# Reading a minibinder interface with MoaE

The starting design is a 69-residue minibinder whose strands and loops lie against molybdenum cofactor biosynthesis protein MoaE, from Actinomycetes. Nothing here was measured in a lab: the structures are computed, and each outcome is a prediction model's judgment of the interface.

Target: MPGPLGFALVTDAPLDVNEHVAAVSTPASGAVVTFIGQVRDHDPDAAGRVTGLDYSAHPDAGRIIGEIAGRVRAQHPLVTLCVSHRIGHLDVGDLALVAAVSSAHRAVAFAACEALVEAVKAEVPIWKKQYEADGAHTWVGLT

Starting binder: EELKLKLEKEFSNIIVYETSTGKLVIFVFADENIRIHQTDDGRFRIFRMDGSSEIISEKELIEFLKKLQ

Folding the sequences together gives this model.
């Protein structure tokens, strides 16, 4: 029997780590693994200190993140998982991506969380524009 | 992968990532920024910031990238 469905979202609302943990917590889960991607003030592609980011998403991004979640759950049928990617303007320290995965066994939870995060970064069509202290900006790839 | 190296040598306005499964993700930095994702069948899905997308072959990918130089 598959575990409960979590959620998979692309959203302009601030992300809440505890909400993701709660969404995957079940009586059967012995392990919860989380991934938190947050905005940093340093990037190798930036000429200076990063002050913020704009994330924009293709209209298909919401559907695609849901398909990824379904695929990862099919590959790991006993996990419960959720994932959100934030879009819009983010300041340094804001959370861009939160994933949570629960399982009876920690090895499964780690494997599924890694697969989920890697797939979201590779397959969800999102563009990232970094702003620097002098007002310049740079479009960047996967980080 | 062999294709990643070929693309990086021929085109200067792109960044190519290879995922753990060997599929390519290509960012194109031109007048319009484009994401290109290799699909399971070896084709490439092009995502544009205007909300459009299309699927093309590897052969068509080379011609597509040449036009964006």
């Amino acid at each position: 029997m598959p575990g409960p469905l979590g959620f998979a979202l692309v959203t302009d609302a601030p992300l809440d780590v505890n909400e993701h943990v709660a969404a995957v917590s079940t009586p059967a889960s012995g392990a919860v693994v989380t991934f938190i991607g947050q905005v940093r003030d340093h990037d190798p592609d930036a000429a200076g200190r990063v002050t913020g980011l704009d994330y924009s998403a293709h209209p298909d991004a919401g559907r695609i993140i849901g398909e990824i979640a379904g695929r990862v759950r099919a590959q790991h049928p006993l996990v419960t998982l959720c994932v959100s990617h934030r879009i819009g303007h983010l300041d340094v320290g804001d959370l861009a991506l939160v994933a949570a995965v629960s399982s009876a066994h920690r090895a499964v939870a780690f494997a599924a969380c890694e697969a989920l995060v890697e797939a979201v970064k590779a397959e969800v069509p999102i563009w990232k524009k970094q702003y620097e202290a002098d007002g310049a900006h740079t479009w960047v790839g996967l980080t | 992968e062999e294709l990643k190296l070929k693309l990086e040598k021929e085109f200067s306005n792109i960044i190519v990532y290879e995922t753990s499964t060997g599929k390519l993700v290509i960012f194109v930095f031109a007048d319009e920024n484009i994401r290109i994702h290799q699909t399971d069948d070896g084709r490439f899905r092009i995502f544009r910031m205007d909300g459009s997308s299309e699927i093309i072959s590897e052969k068509e990918l080379i011609e597509f990238l040449k036009k964006l130089q």

The binder's Arg35 hydrogen-bonds to the target backbone at Lys121, Ala122, Val124 and Ile126. Its Phe47 sits among target His58, Ile64, Pro125 and Trp127, while its Tyr17, Phe27 and Phe29 line the target's tail, from Trp139 to Leu142. Each trial changes the best binder so far, called the parent.

## The aromatic contacts and nearby loops

Problem 1. Binder Phe27 rests on target Gly141 and Leu142, and Phe47 on the patch around Trp127. What does Phe27Trp/Phe47Ile do?

Solution. It is predicted to bind far worse, with no reliable placement on the target. The larger ring may crowd the tail, or isoleucine may underfill the patch.

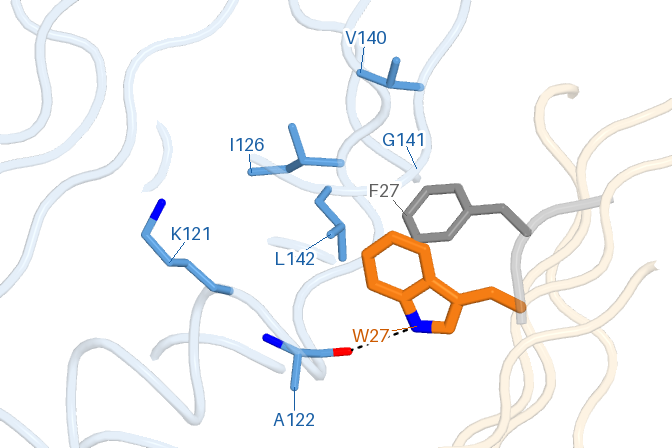
Phe27Trp near target Gly141 and Leu142, with the old side chain gray, the new one orange and target residues blue. Here and below, any dashes link polar atoms that lie close in one sampled model; the text goes by what most predictions agree on, which may be fewer bonds.

Problem 2. Binder Tyr17 touches target Gly141 and Leu142, hydrogen-bonding to the latter's backbone, while Met49 covers target Trp127 and Trp139. How does Tyr17Lys/Met49Thr fare?

Solution. The pair is computed to be unfavorable. Lys17 touches Leu142 without the hydrogen bond, Thr49 reaches only Trp127, and binder Asn33 loses its contacts. New packing elsewhere apparently fails to compensate.

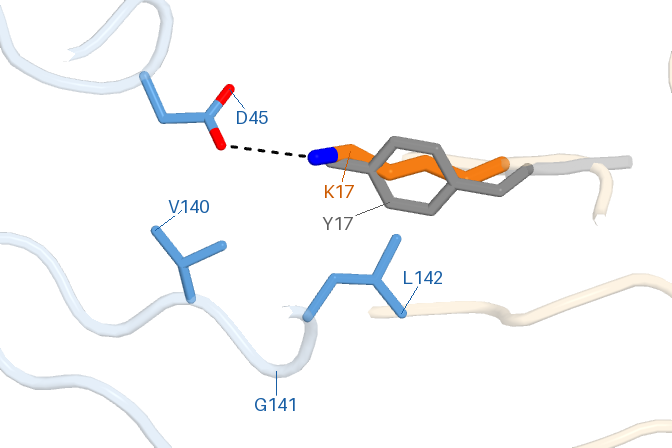
Tyr17Lys beside target Gly141 and Leu142.

Problem 3. Binder Asn33 bonds through its backbone to target Trp127 and touches Trp139; Phe47 also meets Trp127. What follows from Asn33Tyr/Phe47Lys?

Solution. By the model, binding is far less likely. The binder sits differently, with Tyr33 against target Leu5, Gly6 and Phe7, and Lys47 grazing Leu9. A charge may be poorly tolerated in the largely hydrophobic patch.

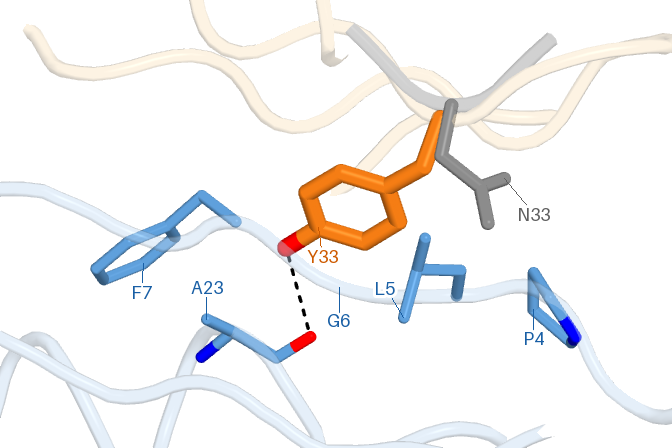
Asn33Tyr near target Leu5, Phe7 and Ala23, with the old binder overlaid on the new pose.

Problem 4. Binder Tyr17 lies on target Gly141 and Leu142, and Phe29 on Trp139 and Val140. What about Tyr17Lys/Phe29Pro?

Solution. Predicted binding is much worse, and no dependable pose emerges. Removing both rings plausibly leaves too little surface against the tail.

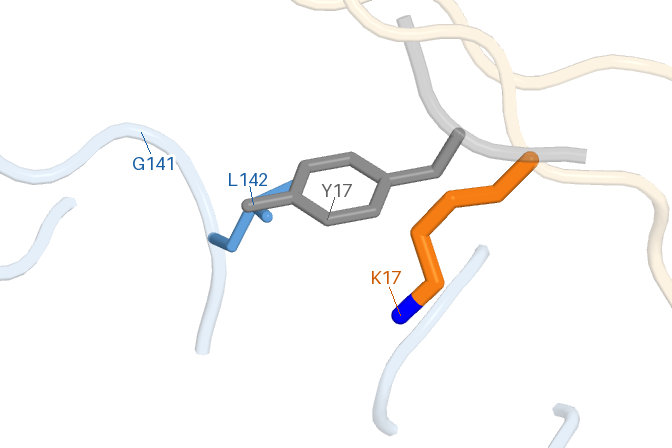
Tyr17Lys with target Gly141 and Leu142.

Problem 5. Binder Val25 touches target Ala122, and Phe47 the Trp127 patch. How does Val25Ile/Phe47Ala compare?

Solution. It is computed to be strongly unfavorable, leaving the placement uncertain. Alanine probably leaves a gap, though isoleucine's bulk could also matter.

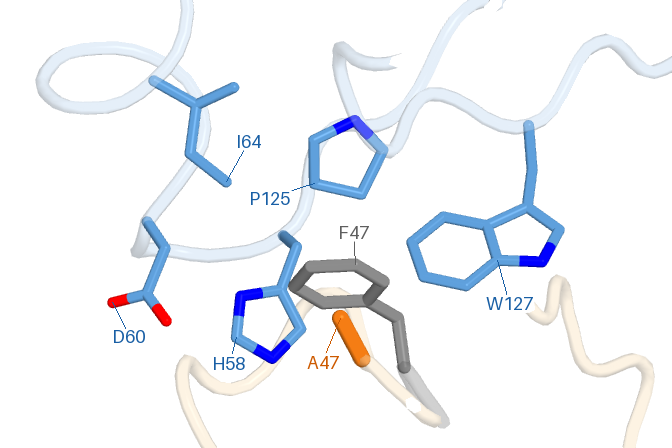
Phe47Ala among target His58, Ile64, Pro125 and Trp127, overlaid on the parent's pose.

## The central strands and their neighbors

Problem 6. Binder Arg35 bonds to the target backbone between Lys121 and Ile126, and Tyr17 to that of Leu142. What does Tyr17Lys/Arg35Lys do?

Solution. This variant is predicted to bind far worse. Lys35 bonds to target Ile126 and Gly141 but misses arginine's other backbone partners, and Lys17 only brushes Leu142. Lysine keeps the charge but probably cannot replace arginine's broad fan of hydrogen-bond donors.

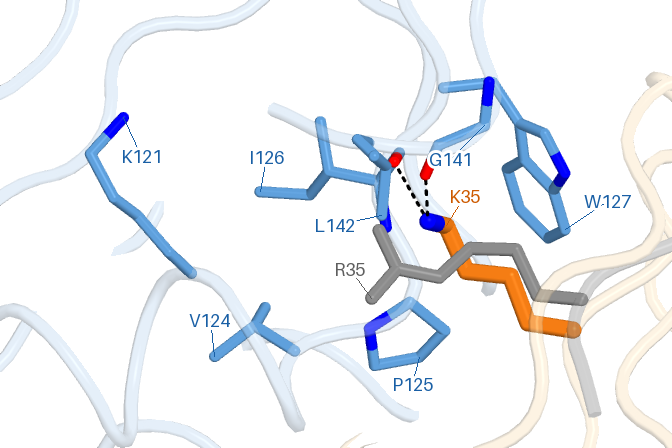
Arg35Lys near target Lys121, Val124, Ile126 and Gly141.

Problem 7. Binder Phe29 contacts target Trp139 and Val140, whereas Arg48 scarcely reaches His58 and Trp127. How does Phe29Leu/Arg48Tyr fare?

Solution. The model finds binding much less likely and offers no firm pose. Lost aromatic packing is one possibility, but no contacts are available to settle it.

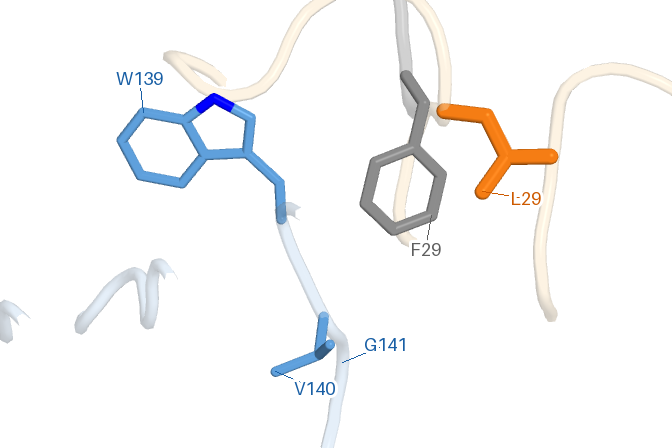
Phe29Leu near target Trp139 and Val140, overlaid on the parent's pose.

Problem 8. Binder Phe27 covers target Gly141 and Leu142, and Phe47 the Trp127 patch. What comes of Phe27Thr/Phe47Gln?

Solution. The changes are computed to be highly unfavorable, with no trustworthy arrangement. Polar side chains likely replace these hydrophobic rings poorly.

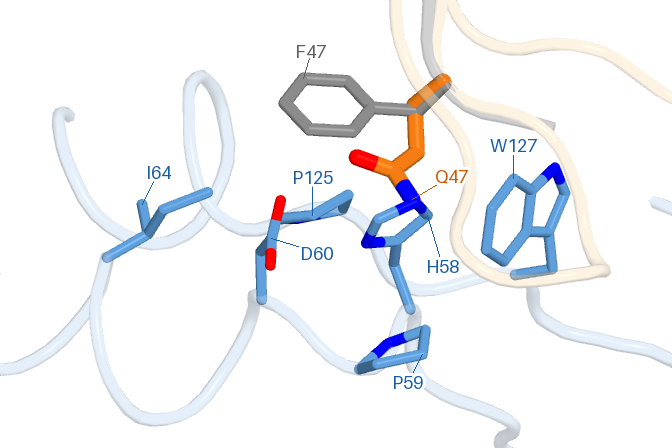
Phe47Gln among target His58, Ile64 and Trp127, overlaid on the parent's pose.

Problem 9. Binder Tyr17 and Phe29 both lie along the target's tail. What happens with Tyr17Thr/Phe29Ile?

Solution. Much worse binding is predicted, and the pose is unresolved. Shorter, branched side chains may not reach the surface the rings cover.

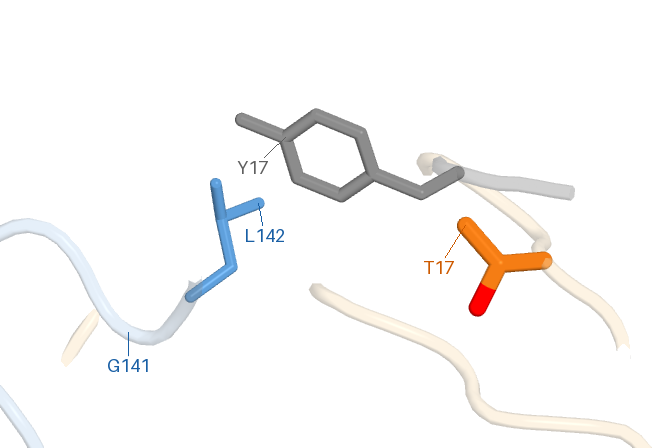
Tyr17Thr beside target Gly141 and Leu142.

Problem 10. Binder His37 touches target Glu123 and bonds to its backbone, while Phe47 meets the Trp127 patch. Is His37Arg/Phe47His better or worse?

Solution. It is far less likely to bind, by the model, which cannot place it reliably. Histidine may be too polar for the patch, or arginine may fit poorly beside Glu123.

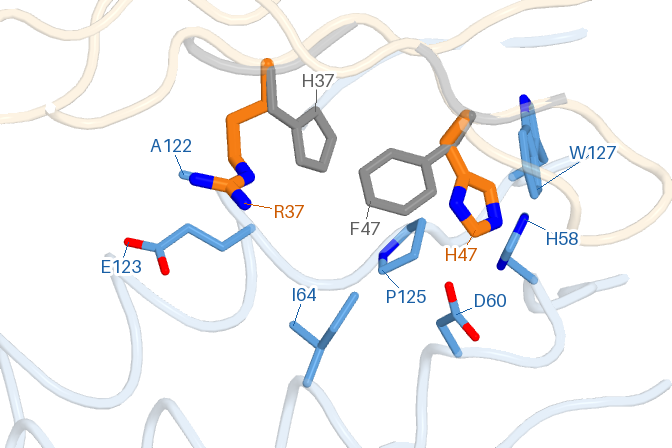
His37Arg/Phe47His near target Ile64, Glu123 and Trp127, overlaid on the parent's pose.

Problem 11. Binder Phe47 fills the Trp127 patch, while Ser53 grazes target His58 and Asp60. What does Phe47Ile/Ser53Asn do?

Solution. The pair is computed to be very unfavorable and yields no clear pose. Hydrophobicity alone may not suffice at position 47, although asparagine's share is unknown.

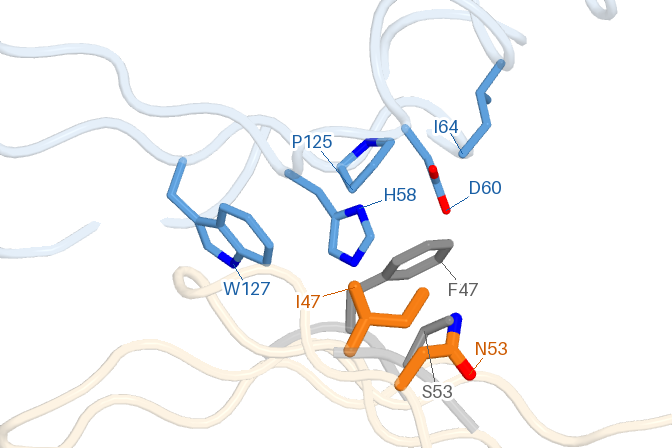
Phe47Ile/Ser53Asn near target His58, Asp60 and Trp127.

Problem 12. Binder Met49 spans target Trp127 and Trp139, and Ser52's backbone bonds to target His58. How about Met49Phe/Ser52Asn?

Solution. It is predicted to bind much worse, without a settled position. A rigid ring may not fit where flexible methionine does, or asparagine may disturb the strand.

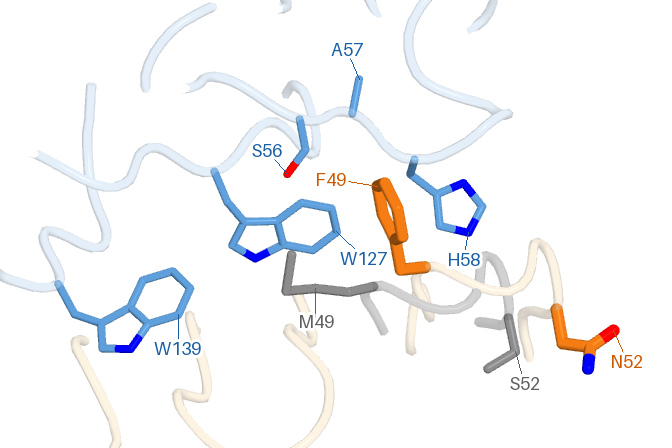
Met49Phe/Ser52Asn near target His58, Trp127 and Trp139.

Problem 13. Binder Arg35 bonds to the target backbone and lies against Pro125 and Trp127; Ser53 makes little contact. What follows from Arg35Val/Ser53Asn?

Solution. Binding becomes far less likely in the model, with no convincing complex. Valine's side chain cannot donate hydrogen bonds, a probable contributor.

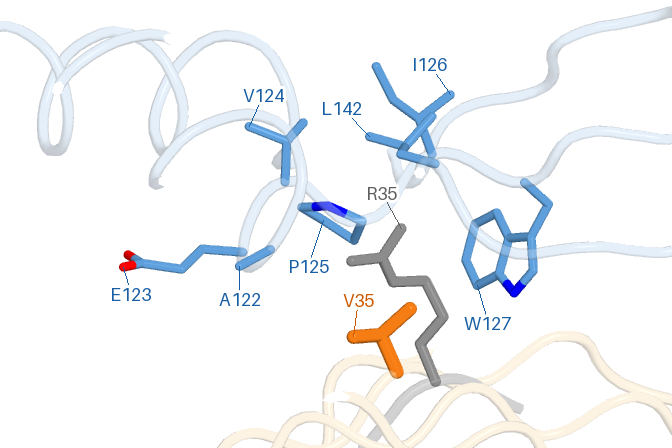
Arg35Val near target Ala122, Val124 and Ile126.

## Around the target's helix end and tail

Problem 14. Binder Ile15 has no consistent target contact, and Val25 touches target Ala122. How does Ile15Glu/Val25Ser fare?

Solution. It is predicted to bind better and becomes the parent. Glu15 hydrogen-bonds to the backbone of target Leu142, and Ser25 to that of Ala122. Either change may help by satisfying exposed backbone groups.

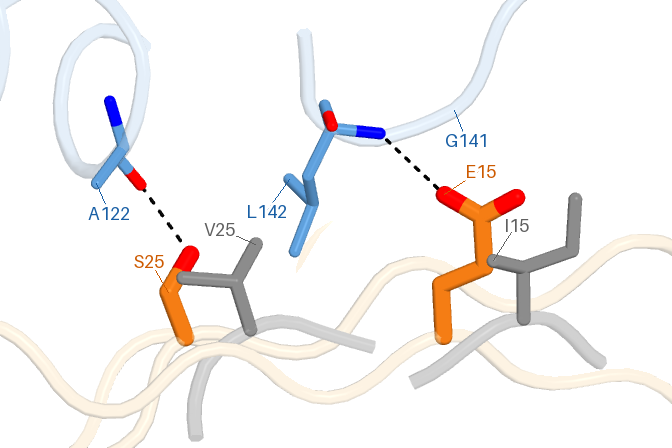
Ile15Glu/Val25Ser near target Ala122 and Leu142.

Problem 15. In this parent, Tyr17 hydrogen-bonds to target Glu118 and touches Ala122, while Met49 still spans both tryptophans. What does Tyr17His/Met49Val do?

Solution. The pair is computed to be unfavorable. His17 only skims target Ala122 and Leu142, and Val49 keeps Trp127 but loses Trp139. Both replacements may be too short.

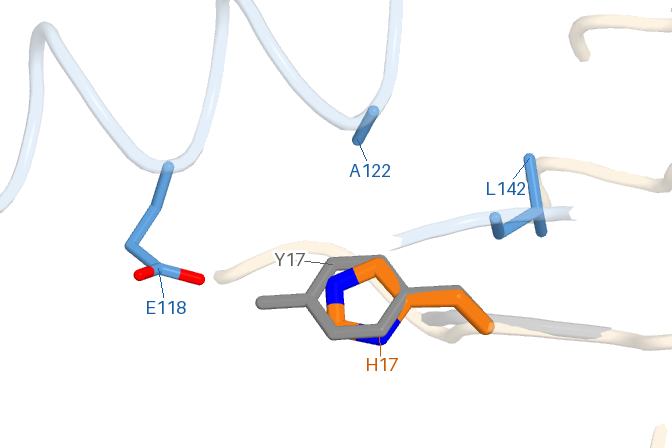
Tyr17His near target Glu118, Ala122 and Leu142.

Problem 16. Binder Phe29 now rests on target Val140 and Gly141, and Arg35 retains its backbone bonds. What about Phe29Leu/Arg35Phe?

Solution. Far worse binding is predicted. Phe35 packs along target Ala122 to Pro125 and on Trp127 without hydrogen bonds, Leu29 hardly reaches the tail, and binder Glu15 and Phe27 let go of Leu142. Packing seems a poor substitute for arginine's bonds.

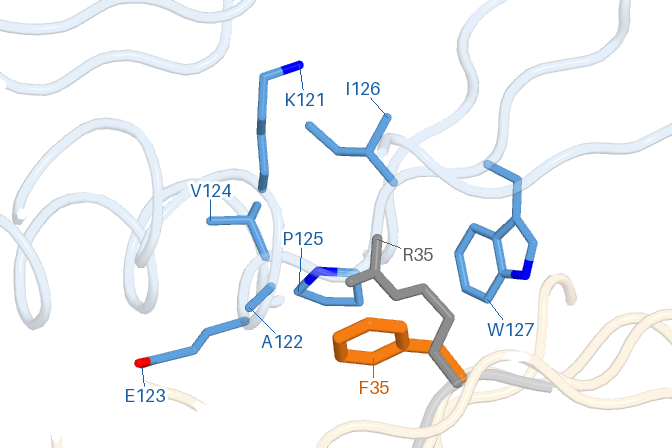
Arg35Phe beside target Lys121 through Trp127.

Problem 17. Binder Tyr17 bonds to target Glu118, while Asn33 touches Trp139 and bonds through its backbone to Trp127. What comes of Tyr17Lys/Asn33Pro?

Solution. The pair is computed to be favorable and is kept. Lys17 forms a salt bridge with Glu118; Pro33 preserves the backbone bond and packs against both tryptophans. Binder Asp31 gains a backbone bond to target Trp139, Thr21 meets Arg71, and Phe27 reaches Val140.

Proline may steady the loop. Tyr17Lys also appears in unfavorable trials, with other partners and before position 17 engages Glu118, so its value may depend on context.

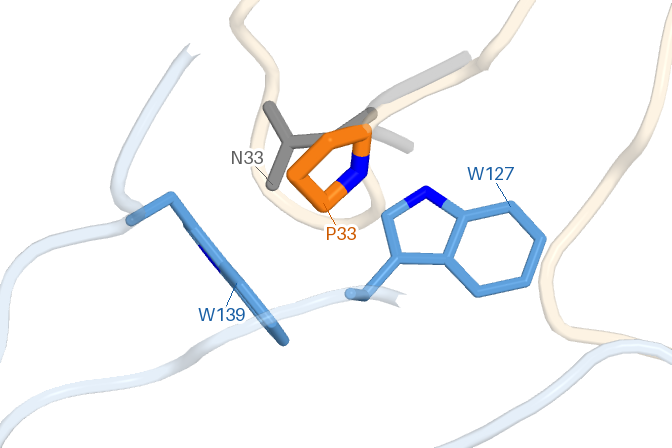
Asn33Pro beside target Trp127 and Trp139.

## The whole interface

The best design carries Ile15Glu/Tyr17Lys/Val25Ser/Asn33Pro and is predicted to bind far better than the start.

Final binder: EELKLKLEKEFSNIEVKETSTGKLSIFVFADEPIRIHQTDDGRFRIFRMDGSSEIISEKELIEFLKKLQ

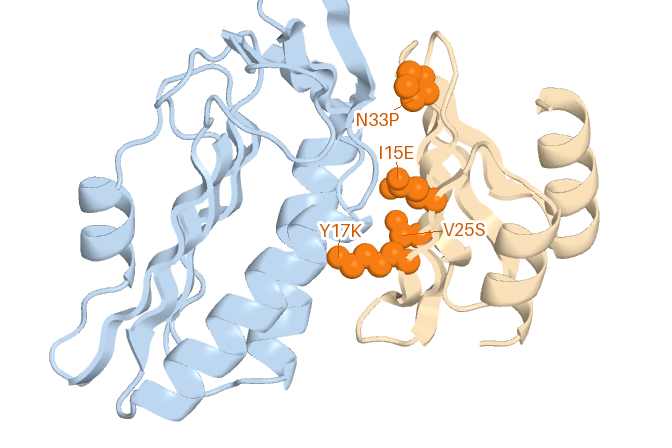
The final complex, with the target pale blue, the binder pale orange and side chains that differ from the start as orange spheres.

Because the changes come in pairs, single-position preferences are inferences. At the binder's center, the predictions favor Arg35 for bonding to the target backbone, Phe47 for the hydrophobic patch, and flexible Met49 across target Trp127 and Trp139. They also favor keeping the rings of binder Phe27 and Phe29 along the tail.

Around this center, they favor polar Glu15 with Ser25 to meet exposed target backbone and, on that background, Lys17 facing target Glu118 together with Pro33 against the tryptophans. They disfavor variants that replace Arg35, even with lysine, put smaller or polar residues at 47, shorten or stiffen Met49, or strip the phenylalanines that cover the tail.